# Side-chain swaps in a minibinder against TnpV

A methionine in a long loop stands out at this site on the transposon-encoded protein TnpV from Thomasclavelia cocleata, its flexible, nonpolar side chain surrounded by residues of a 64-residue minibinder. Every structure and effect described here comes from prediction rather than measurement.

Target sequence: MINKDNTNNKIQFEKIGDIYYPVFNDMQPSLGFYAKKRKEYLKKYYPHQYVQLLKDKQYKKRLFILNCYCEQLYQKRKEKILKRYTTISKTQLKNISTEIQMNTLNEYVYQTKEVIFDGKDFKISE

Starting binder: SKYEGILLTVYKLAVRKYPAYAGSEEFDRRMRAKLQYLLKEYLGQDYTPEEVRAIYERLKRAAQ

Predicted starting complex, target first:
Amino acid sequence: MINKDNTNNKIQFEKIGDIYYPVFNDMQPSLGFYAKKRKEYLKKYYPHQYVQLLKDKQYKKRLFILNCYCEQLYQKRKEKILKRYTTISKTQLKNISTEIQMNTLNEYVYQTKEVIFDGKDFKISE
Amino acid sequence: SKYEGILLTVYKLAVRKYPAYAGSEEFDRRMRAKLQYLLKEYLGQDYTPEEVRAIYERLKRAAQ
Repeated sequence: MINKDNTNNKIQFEKIGDIYYPVFNDMQPSLGFYAKKRKEYLKKYYPHQYVQLLKDKQYKKRLFILNCYCEQLYQKRKEKILKRYTTISKTQLKNISTEIQMNTLNEYVYQTKEVIFDGKDFKISE
Repeated sequence: SKYEGILLTVYKLAVRKYPAYAGSEEFDRRMRAKLQYLLKEYLGQDYTPEEVRAIYERLKRAAQ
């Protein structure tokens, strides 16, 4: 949906030998939040393309690249805005983060155009 | 590798999520396993564990 921080906030621990280790749930391999939102968008509005997505291993790579671009863009935008604040309330932080996430979704995820990475730069293809 | 800029993003997000555990042996082991999977399964790059360790050490240095 909108909030990137909608993951489980509690860190669970597991015992290996005599040592308790955190369970790093977010470190499991996944395509990521923005990739999931793109898949949901294609399934709802472009079902033919969604079916082709399920068949195309190369499209998983493109979804992963899209996700990484969007995560990088989100963090860059958030850091730029937050540098303007000496202090920030929880409400201001939430509103800023939500607005940046929604803008990133609308600009790059709720679209059919692909993001391509050529080893140096991200590019938007037709 | 041409994907190291993308992998740097993955590394930085993990460090931001788990700052108290970044740099621990267990964090590093899980990160290398994640990177090896992402490289092979999503990016089509089949590296040895030794090559993944080298990539990971470069990412750590780049993130400083």

That methionine, target Met27, lies with its neighbor Phe24 against binder Tyr18, Phe27 and Arg30. Elsewhere, the binder's first helix meets target Cys68, Glu71, Gln72, Gln75, Phe117 and Phe122, while its second helix covers target Phe64. Each mutant is made from the best design so far, called the incumbent, and compared with it.

1. Computationally, the binder carrying V10M/E26F binds far less favorably than the starting design. Val10, in the first helix, only grazes target Phe64 and Cys68, while Glu26, in the second, rests on target Tyr21. Both swaps add nonpolar bulk, but the mutant cannot be placed reliably on the target, so the contacts leave the loss unexplained.

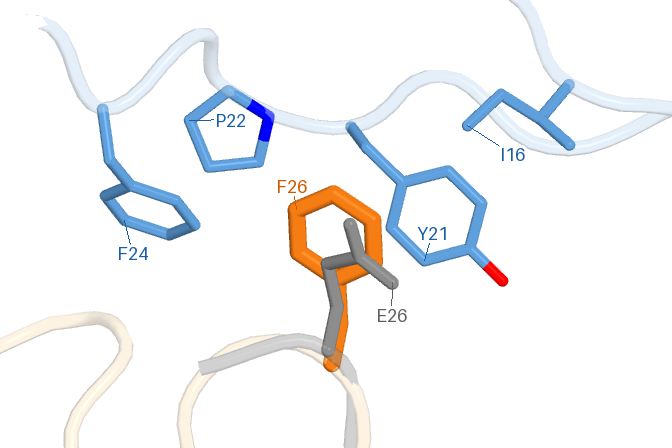
E26F is overlaid on the earlier pose, with the old side chain gray, the new one orange, and target Ile16, Tyr21, Pro22 and Phe24 blue. Dashes in these pictures mark polar contacts in a single prediction; the text follows the consensus of the predictions, so the two can differ.

2. The K2Y/F27V mutant should bind much less tightly than the incumbent. Binder Lys2, in the opening loop, hardly reaches the target, whereas Phe27 in the second helix lies against target Phe24 and Met27. No dependable pose emerges. Valine may be too short to cover that nonpolar patch, though the new tyrosine could also contribute.

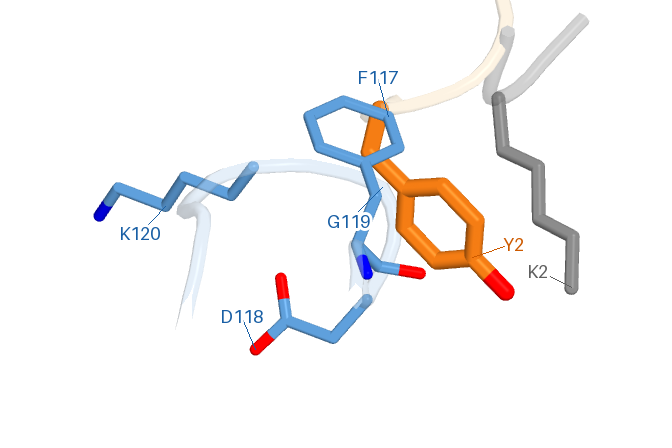
K2Y is overlaid on the earlier pose beside target Phe117, Asp118, Gly119 and Lys120.

3. If T9V/R30A/Y42F is tested, it should come out far ahead of the incumbent. The binder shifts its pose. Its position 9 trades a hydrogen bond to target Gln72 for packing against Phe117 and Phe122. Binder Ala30 gives up arginine's salt bridge to target Glu14 but still touches Phe24. Binder Phe42, lacking the hydroxyl, moves from target Ser30 and Leu31 toward Lys60 and Lys61 while staying on Phe64. A better match to these aromatic surfaces plausibly outweighs the lost polar bonds, although no swap can be credited alone. All three are carried forward.

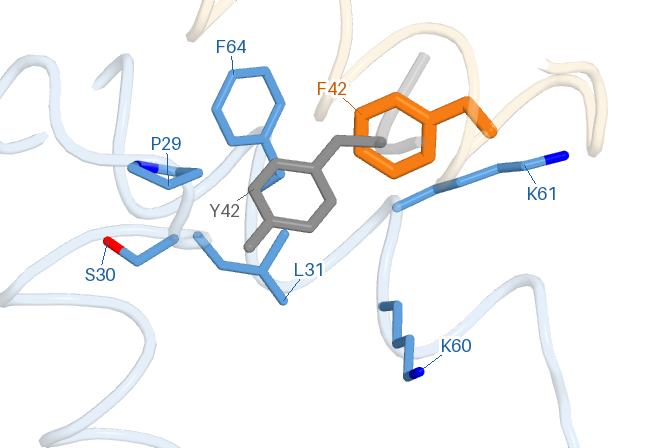
Y42F is shown with target Ser30, Leu31, Lys60, Lys61 and Phe64.

4. In the computation, G5D/L13Y compares very unfavorably with the new incumbent. In the first helix, Gly5 skims target Phe117 and Gly119, and Leu13 lies along target Glu71, Gln72 and Gln75. The mutant's placement is uncertain. Aspartate may bring an unwelcome charge near an aromatic ring, or tyrosine may crowd the target helix.

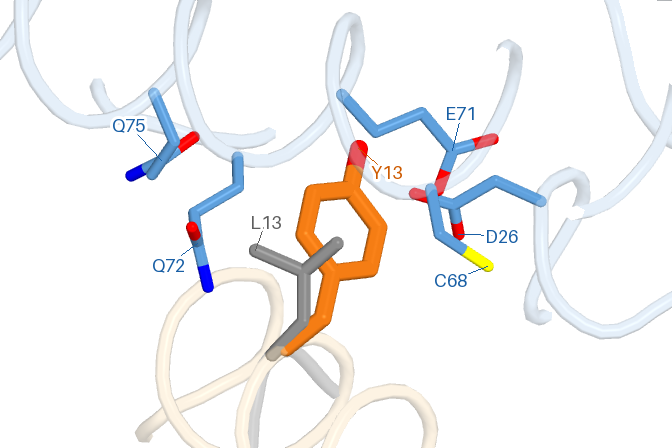
L13Y is superposed on the earlier pose near target Glu71, Gln72 and Gln75.

5. The K17R/F42Y mutant should hold the target far more weakly than the incumbent. Binder Lys17 forms salt bridges with target Asp26 and Glu71 and also meets Asn9 and Gln75, but arginine retains only Asp26. Binder Tyr42 stays on target Phe64 and loses Lys60 and Lys61. Both swaps look conservative, yet each narrows its position's contacts.

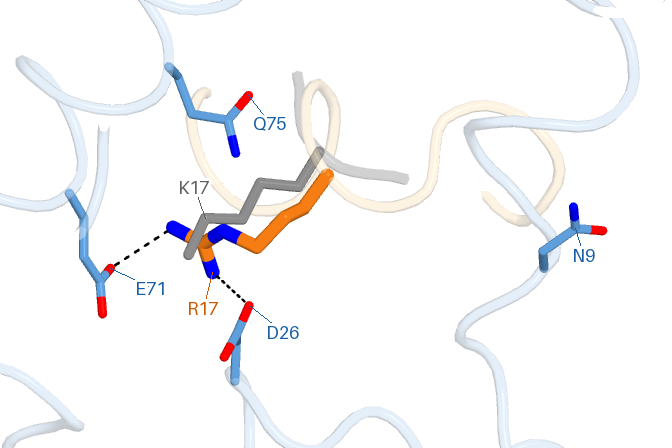
K17R appears among target Asn9, Asp26, Glu71 and Gln75.

6. Put to the test, L38Y/E41D should fall far behind the incumbent. In the second helix, Leu38 rests on target Phe64 and Glu41 pairs with target Lys60. With no trustworthy pose for the mutant, one can only suggest that tyrosine is too bulky or that the shorter aspartate cannot reach its partner.

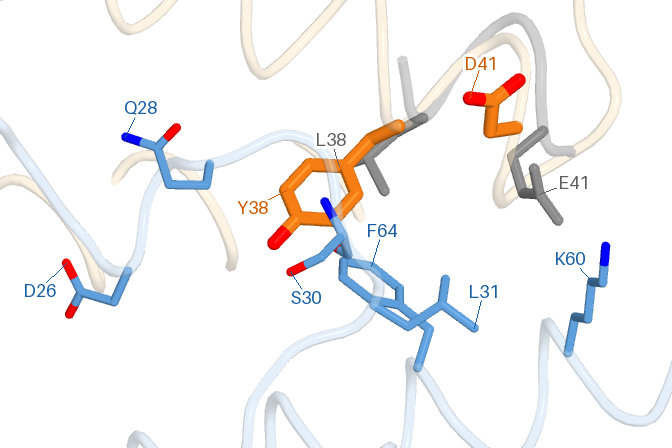
L38Y/E41D is overlaid on the earlier pose with target Ser30, Leu31, Lys60 and Phe64.

7. Computed binding for V9F/K17N is much poorer than the incumbent's. Binder Val9 fits against target Phe117 and Phe122, where another ring may lack room. Asparagine at binder position 17 has no charge with which to bridge target Asp26 and Glu71. Either could matter, but no reliable complex is available to decide.

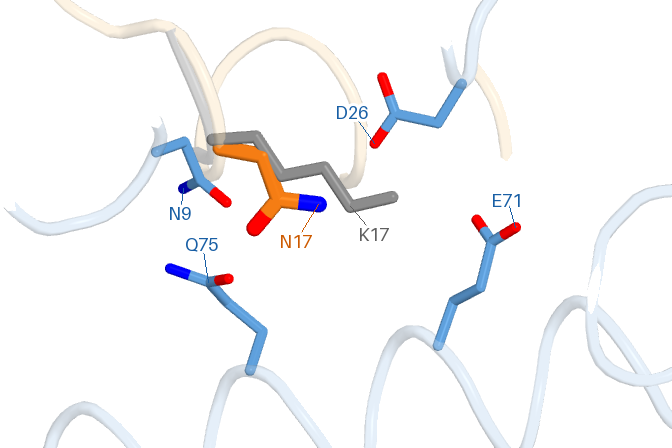
K17N is set on the earlier pose beside target Asn9, Asp26, Glu71 and Gln75.

8. The G5A/I6S mutant is expected to bind far less tightly than the incumbent. Binder Gly5 is peripheral, but Ile6 sits in a hydrophobic cluster of target Phe64, Cys68, Phe117 and Phe122. A small, polar serine would probably cover this cluster poorly, although the pose is unresolved and alanine's share is unknown.

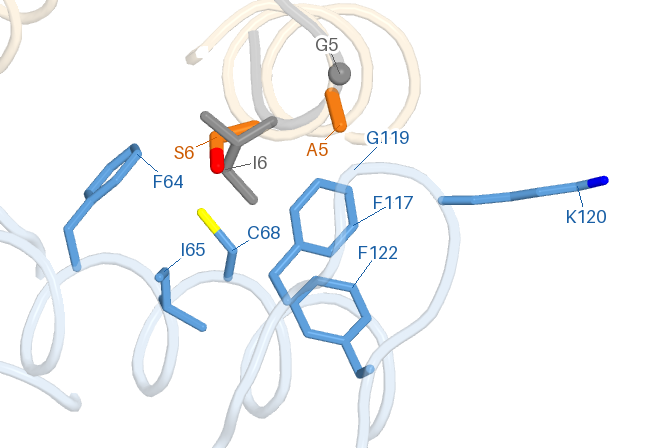
G5A/I6S is overlaid on the earlier pose near target Phe64, Cys68, Phe117 and Phe122.

9. If tested, R16H/K34H should trail the incumbent by a wide margin. Binder His16 hydrogen bonds to target Gln75 but lacks arginine's salt bridge to Glu79. Binder His34 bonds to the backbone of target Met27, where lysine reaches that of Gln28 and Ser30. Binder Val9 also leaves target Phe117. Shorter and mostly uncharged, histidine may be a poor substitute at either position.

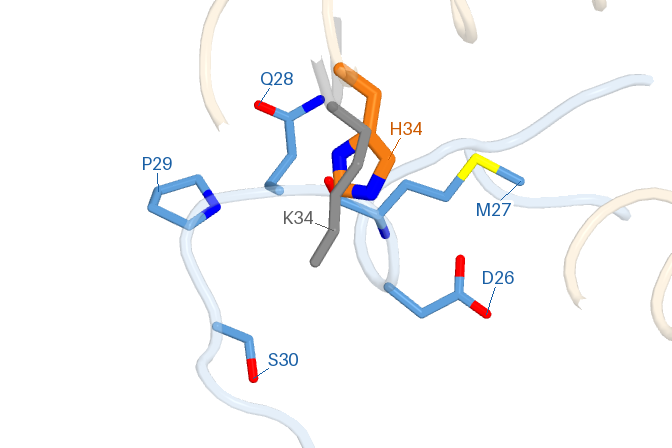
K34H is shown along the target loop from Asp26 to Ser30.

10. Computationally, the binder with R16N/K17Y fares far worse than the incumbent. The swaps remove neighboring positive charges from the first helix, where Arg16 pairs with target Glu79 and Lys17 with target Asp26 and Glu71. Lost charge complementarity is a reasonable guess, as the new contacts cannot be assigned with confidence.

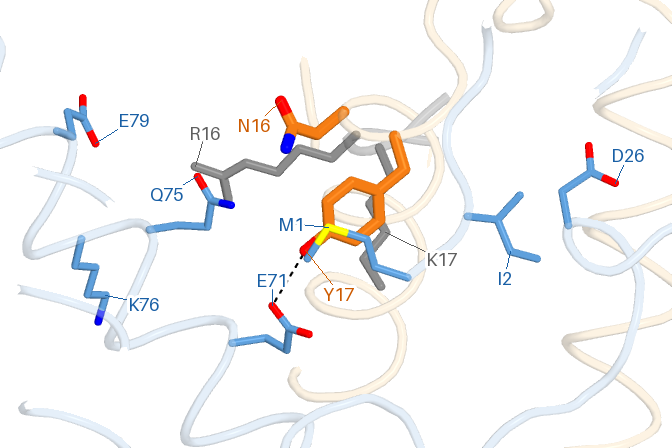
R16N/K17Y appears with target Asp26, Glu71, Gln75 and Glu79.

11. The G5I/K17L/Y37M mutant should bind much more loosely than the incumbent. Isoleucine adds bulk near target Phe117, leucine puts a hydrocarbon between target Asp26 and Glu71, and methionine replaces a ring lying on target Pro29 and Ser30. The prediction settles on no clear pose, and the effects cannot be separated.

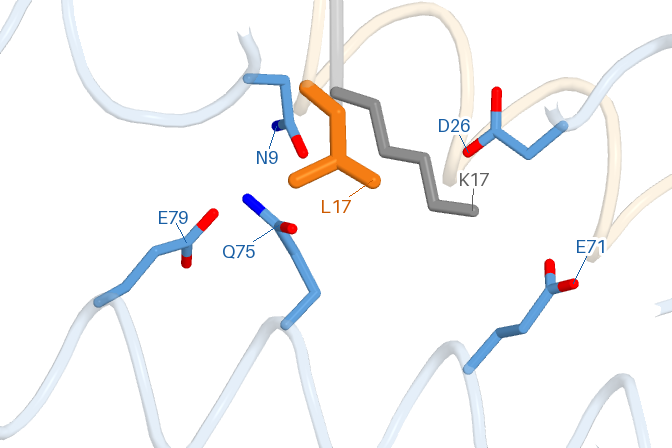
K17L is superposed on the earlier pose among target Asn9, Asp26, Glu71 and Gln75.

12. In a test, M31F/K34S/Y37I should finish behind the incumbent. Binder Met31 and Lys34 both press on target Met27, whereas in the shifted pose their replacements meet Phe24, with serine bonding to its backbone. Binder position 37 slides from target Pro29 and Ser30 to Gln28. The shift seems costly elsewhere, since binder Tyr3 leaves target Lys61 and binder Ile6 leaves target Phe64.

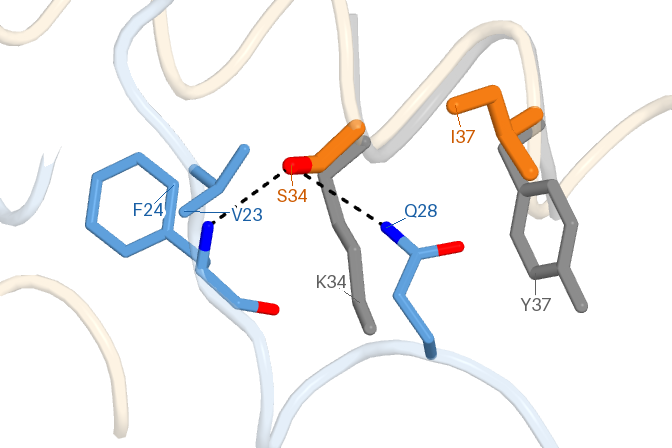
K34S/Y37I is shown near target Val23, Phe24 and Gln28, with the old binder overlaid on the new pose.

13. As modelled, V9A/Y37V/E41L binds far less favorably than the incumbent. Alanine offers less surface to target Phe117 and Phe122, valine offers less to target Pro29 and Ser30, and leucine cannot form a salt bridge with target Lys60. These are plausible costs only, because the mutant's position on the target is doubtful.

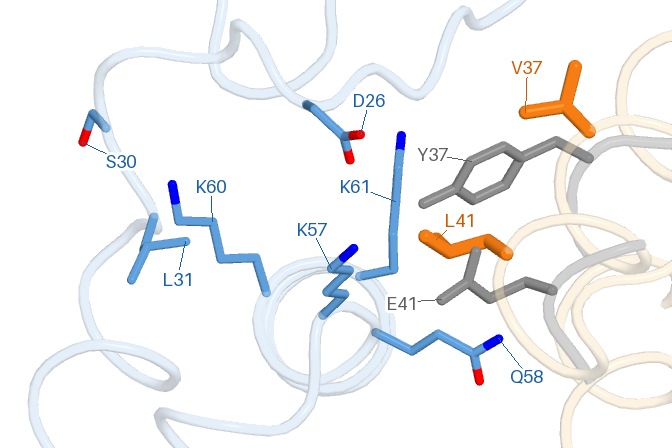
Y37V/E41L appears beside target Ser30, Leu31, Lys60 and Lys61.

14. The Y18I/F42Y mutant should have much lower affinity than the incumbent. Binder Tyr18, in the loop after the first helix, touches target Asn9, Ile11, Phe24 and Met27 and hydrogen bonds to Asp26. Isoleucine has neither its broad ring nor its hydroxyl. No convincing pose results, and the hydroxyl restored at binder position 42, near target Phe64, may share the blame.

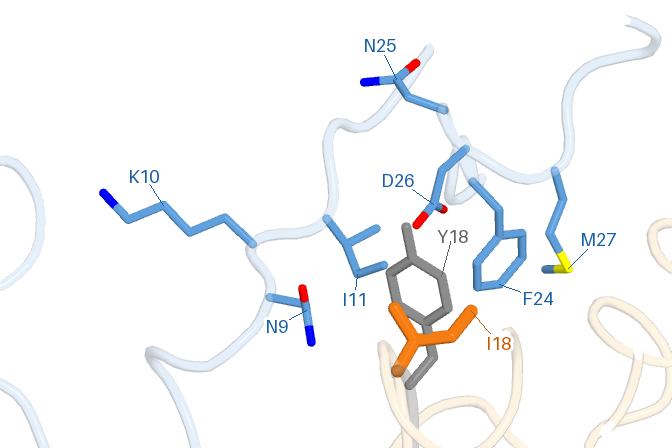
Y18I is overlaid on the earlier pose with target Ile11, Phe24, Asp26 and Met27.

15. If K2E/L13N is tested, it should come out ahead of the incumbent. Binder position 2 remains at the fringe near target Phe117. Binder Asn13 exchanges leucine's packing along target Glu71, Gln72 and Gln75 for a hydrogen bond to Glu71, and binder Val9 moves from target Phe117 and Phe122 to Cys68 and Gln72. A small amide may suit this polar stretch, though the charge reversal could also help. Both swaps are kept.

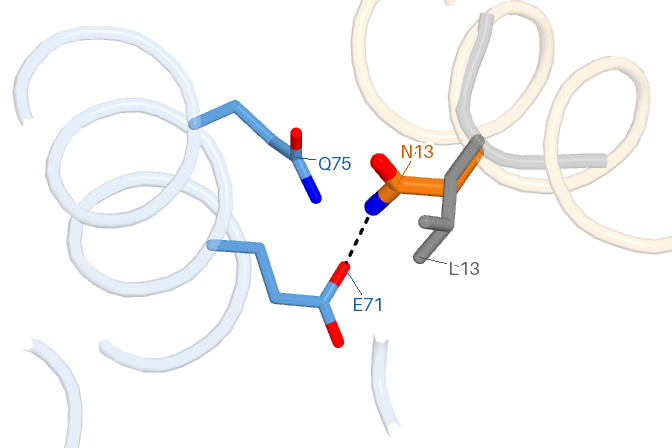
L13N is shown with target Glu71 and Gln75, with the old binder overlaid on the new pose.

16. Computationally, the binder carrying I6P/L38I compares favorably with the incumbent. Binder Pro6 keeps isoleucine's contacts with target Ile65, Cys68, Phe117 and Phe122 but releases Phe64, which binder Ile38 covers as leucine does. Binder Tyr3 gains target Ile65, and binder Leu43 gains target Lys61. Proline is often tolerated near the start of a helix, and its compact ring may let neighbors settle closer. The pair passes into the new incumbent together.

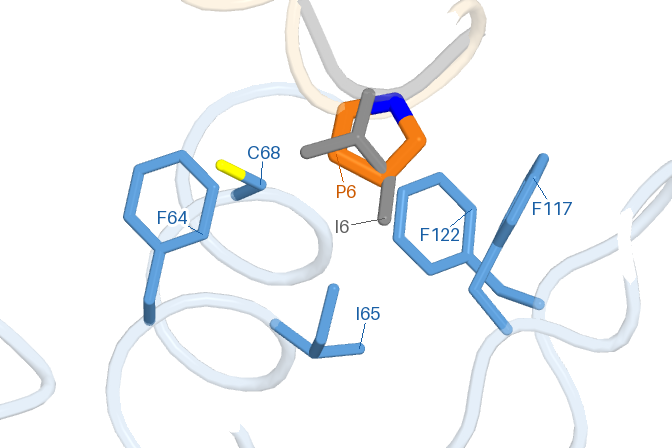
I6P is shown among target Phe64, Ile65, Cys68, Phe117 and Phe122.

17. The G5M/P6V/N13R mutant should bind far less tightly than this incumbent. Binder Met5 packs against target Cys68, Tyr69 and Phe117, where glycine makes little contact. Binder Val6 gains target Phe64 but loses Phe117 and Phe122. Binder Arg13 forms a salt bridge with target Glu71, which Asn13 now only brushes. The additions may displace more useful contacts, as binder Tyr3 and Val10 leave target Ile65 and Phe64, and binder Arg16 loses its hydrogen bond to target Gln75.

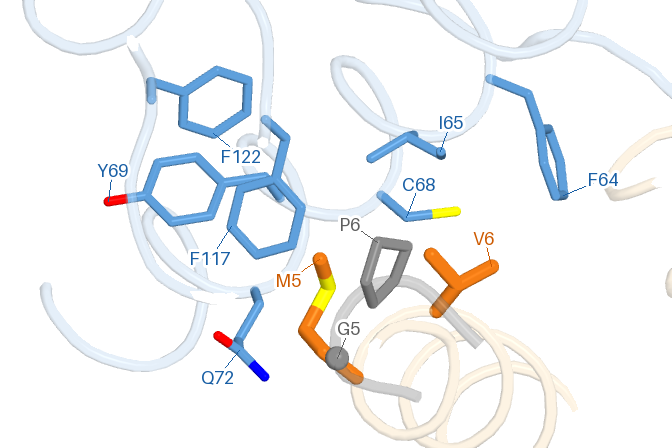
G5M/P6V appears with target Phe64, Cys68, Tyr69, Phe117 and Phe122.

18. On testing, R16S/Y18W should land far behind the incumbent. Binder Arg16 hydrogen bonds to target Gln75, while serine finds no lasting partner. Binder Trp18 still touches target Ile11, Phe24 and Asp26, but lacks tyrosine's contact with Met27 and its bonds to the backbone of Asn25 and Asp26. Reach at one position or the hydroxyl at the other probably matters.

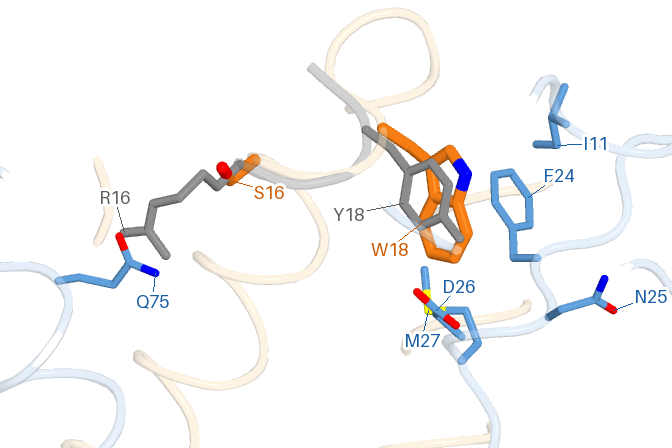
R16S/Y18W is shown with target Ile11, Phe24, Asn25, Asp26, Met27 and Gln75.

19. Predicted binding for P6I/N13L is less favorable than the incumbent's. The restored binder Ile6 regains target Phe64 at the expense of Ile65, and binder Leu13 again lines target Glu71, Gln72 and Gln75. Binder Arg16 and Lys17 recover salt bridges, yet Tyr3 loses its hold on target Lys61 and Ile65, which may outweigh those gains.

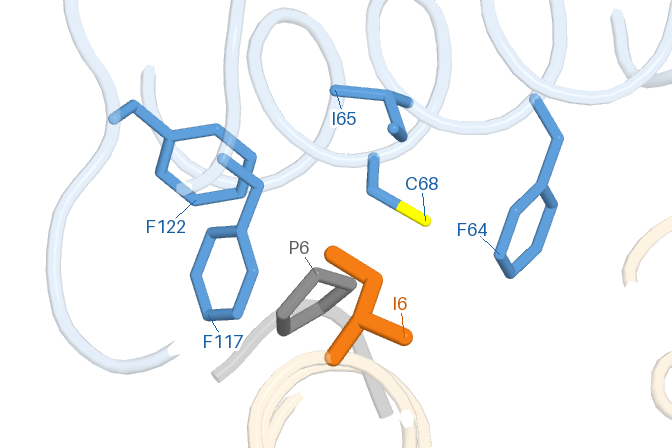
P6I appears among target Phe64, Ile65, Cys68, Phe117 and Phe122.

The best design overall is mutant 16, which carries K2E/I6P/T9V/L13N/R30A/L38I/Y42F. Its interface is modelled with confidence, and it is predicted to bind far better than the starting design.

Final binder: SEYEGPLLVVYKNAVRKYPAYAGSEEFDRAMRAKLQYILKEFLGQDYTPEEVRAIYERLKRAAQ

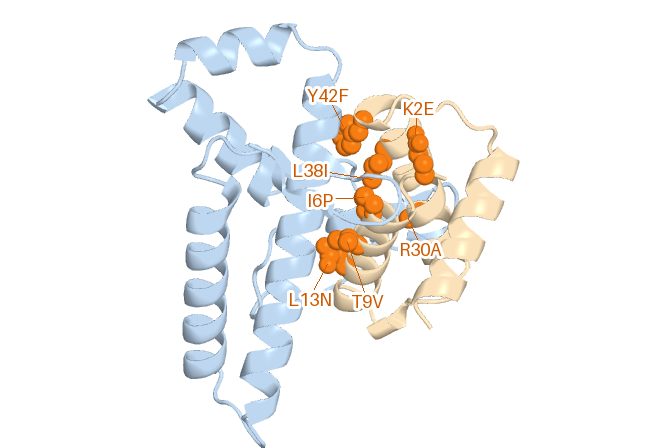
The final complex shows the target in pale blue and the binder in pale orange, with side chains that differ from the start as orange spheres.

The predictions favor a binder that covers two nonpolar regions of TnpV. Around target Phe24 and Met27, they favor aromatic rings at binder positions 18, 21 and 27, supported by a small Ala30, a flexible Met31 and a long Lys34. Binder Tyr18 and Lys34 also hydrogen bond to the target loop's backbone. Around target Phe64, Ile65, Cys68, Phe117 and Phe122, they favor compact nonpolar side chains at binder positions 6, 9, 10 and 38, alongside Phe42 and Leu43, with Tyr3 reaching target Lys61.

Between these regions, the favored binder is polar, with a small amide at position 13, arginine at 16 and lysine at 17. The predictions argue against replacing those basic residues, adding bulk along the first helix, exchanging Tyr18, or shrinking the rings at positions 27 and 37. Because the swaps always come in combination, each preference for a single position remains an inference.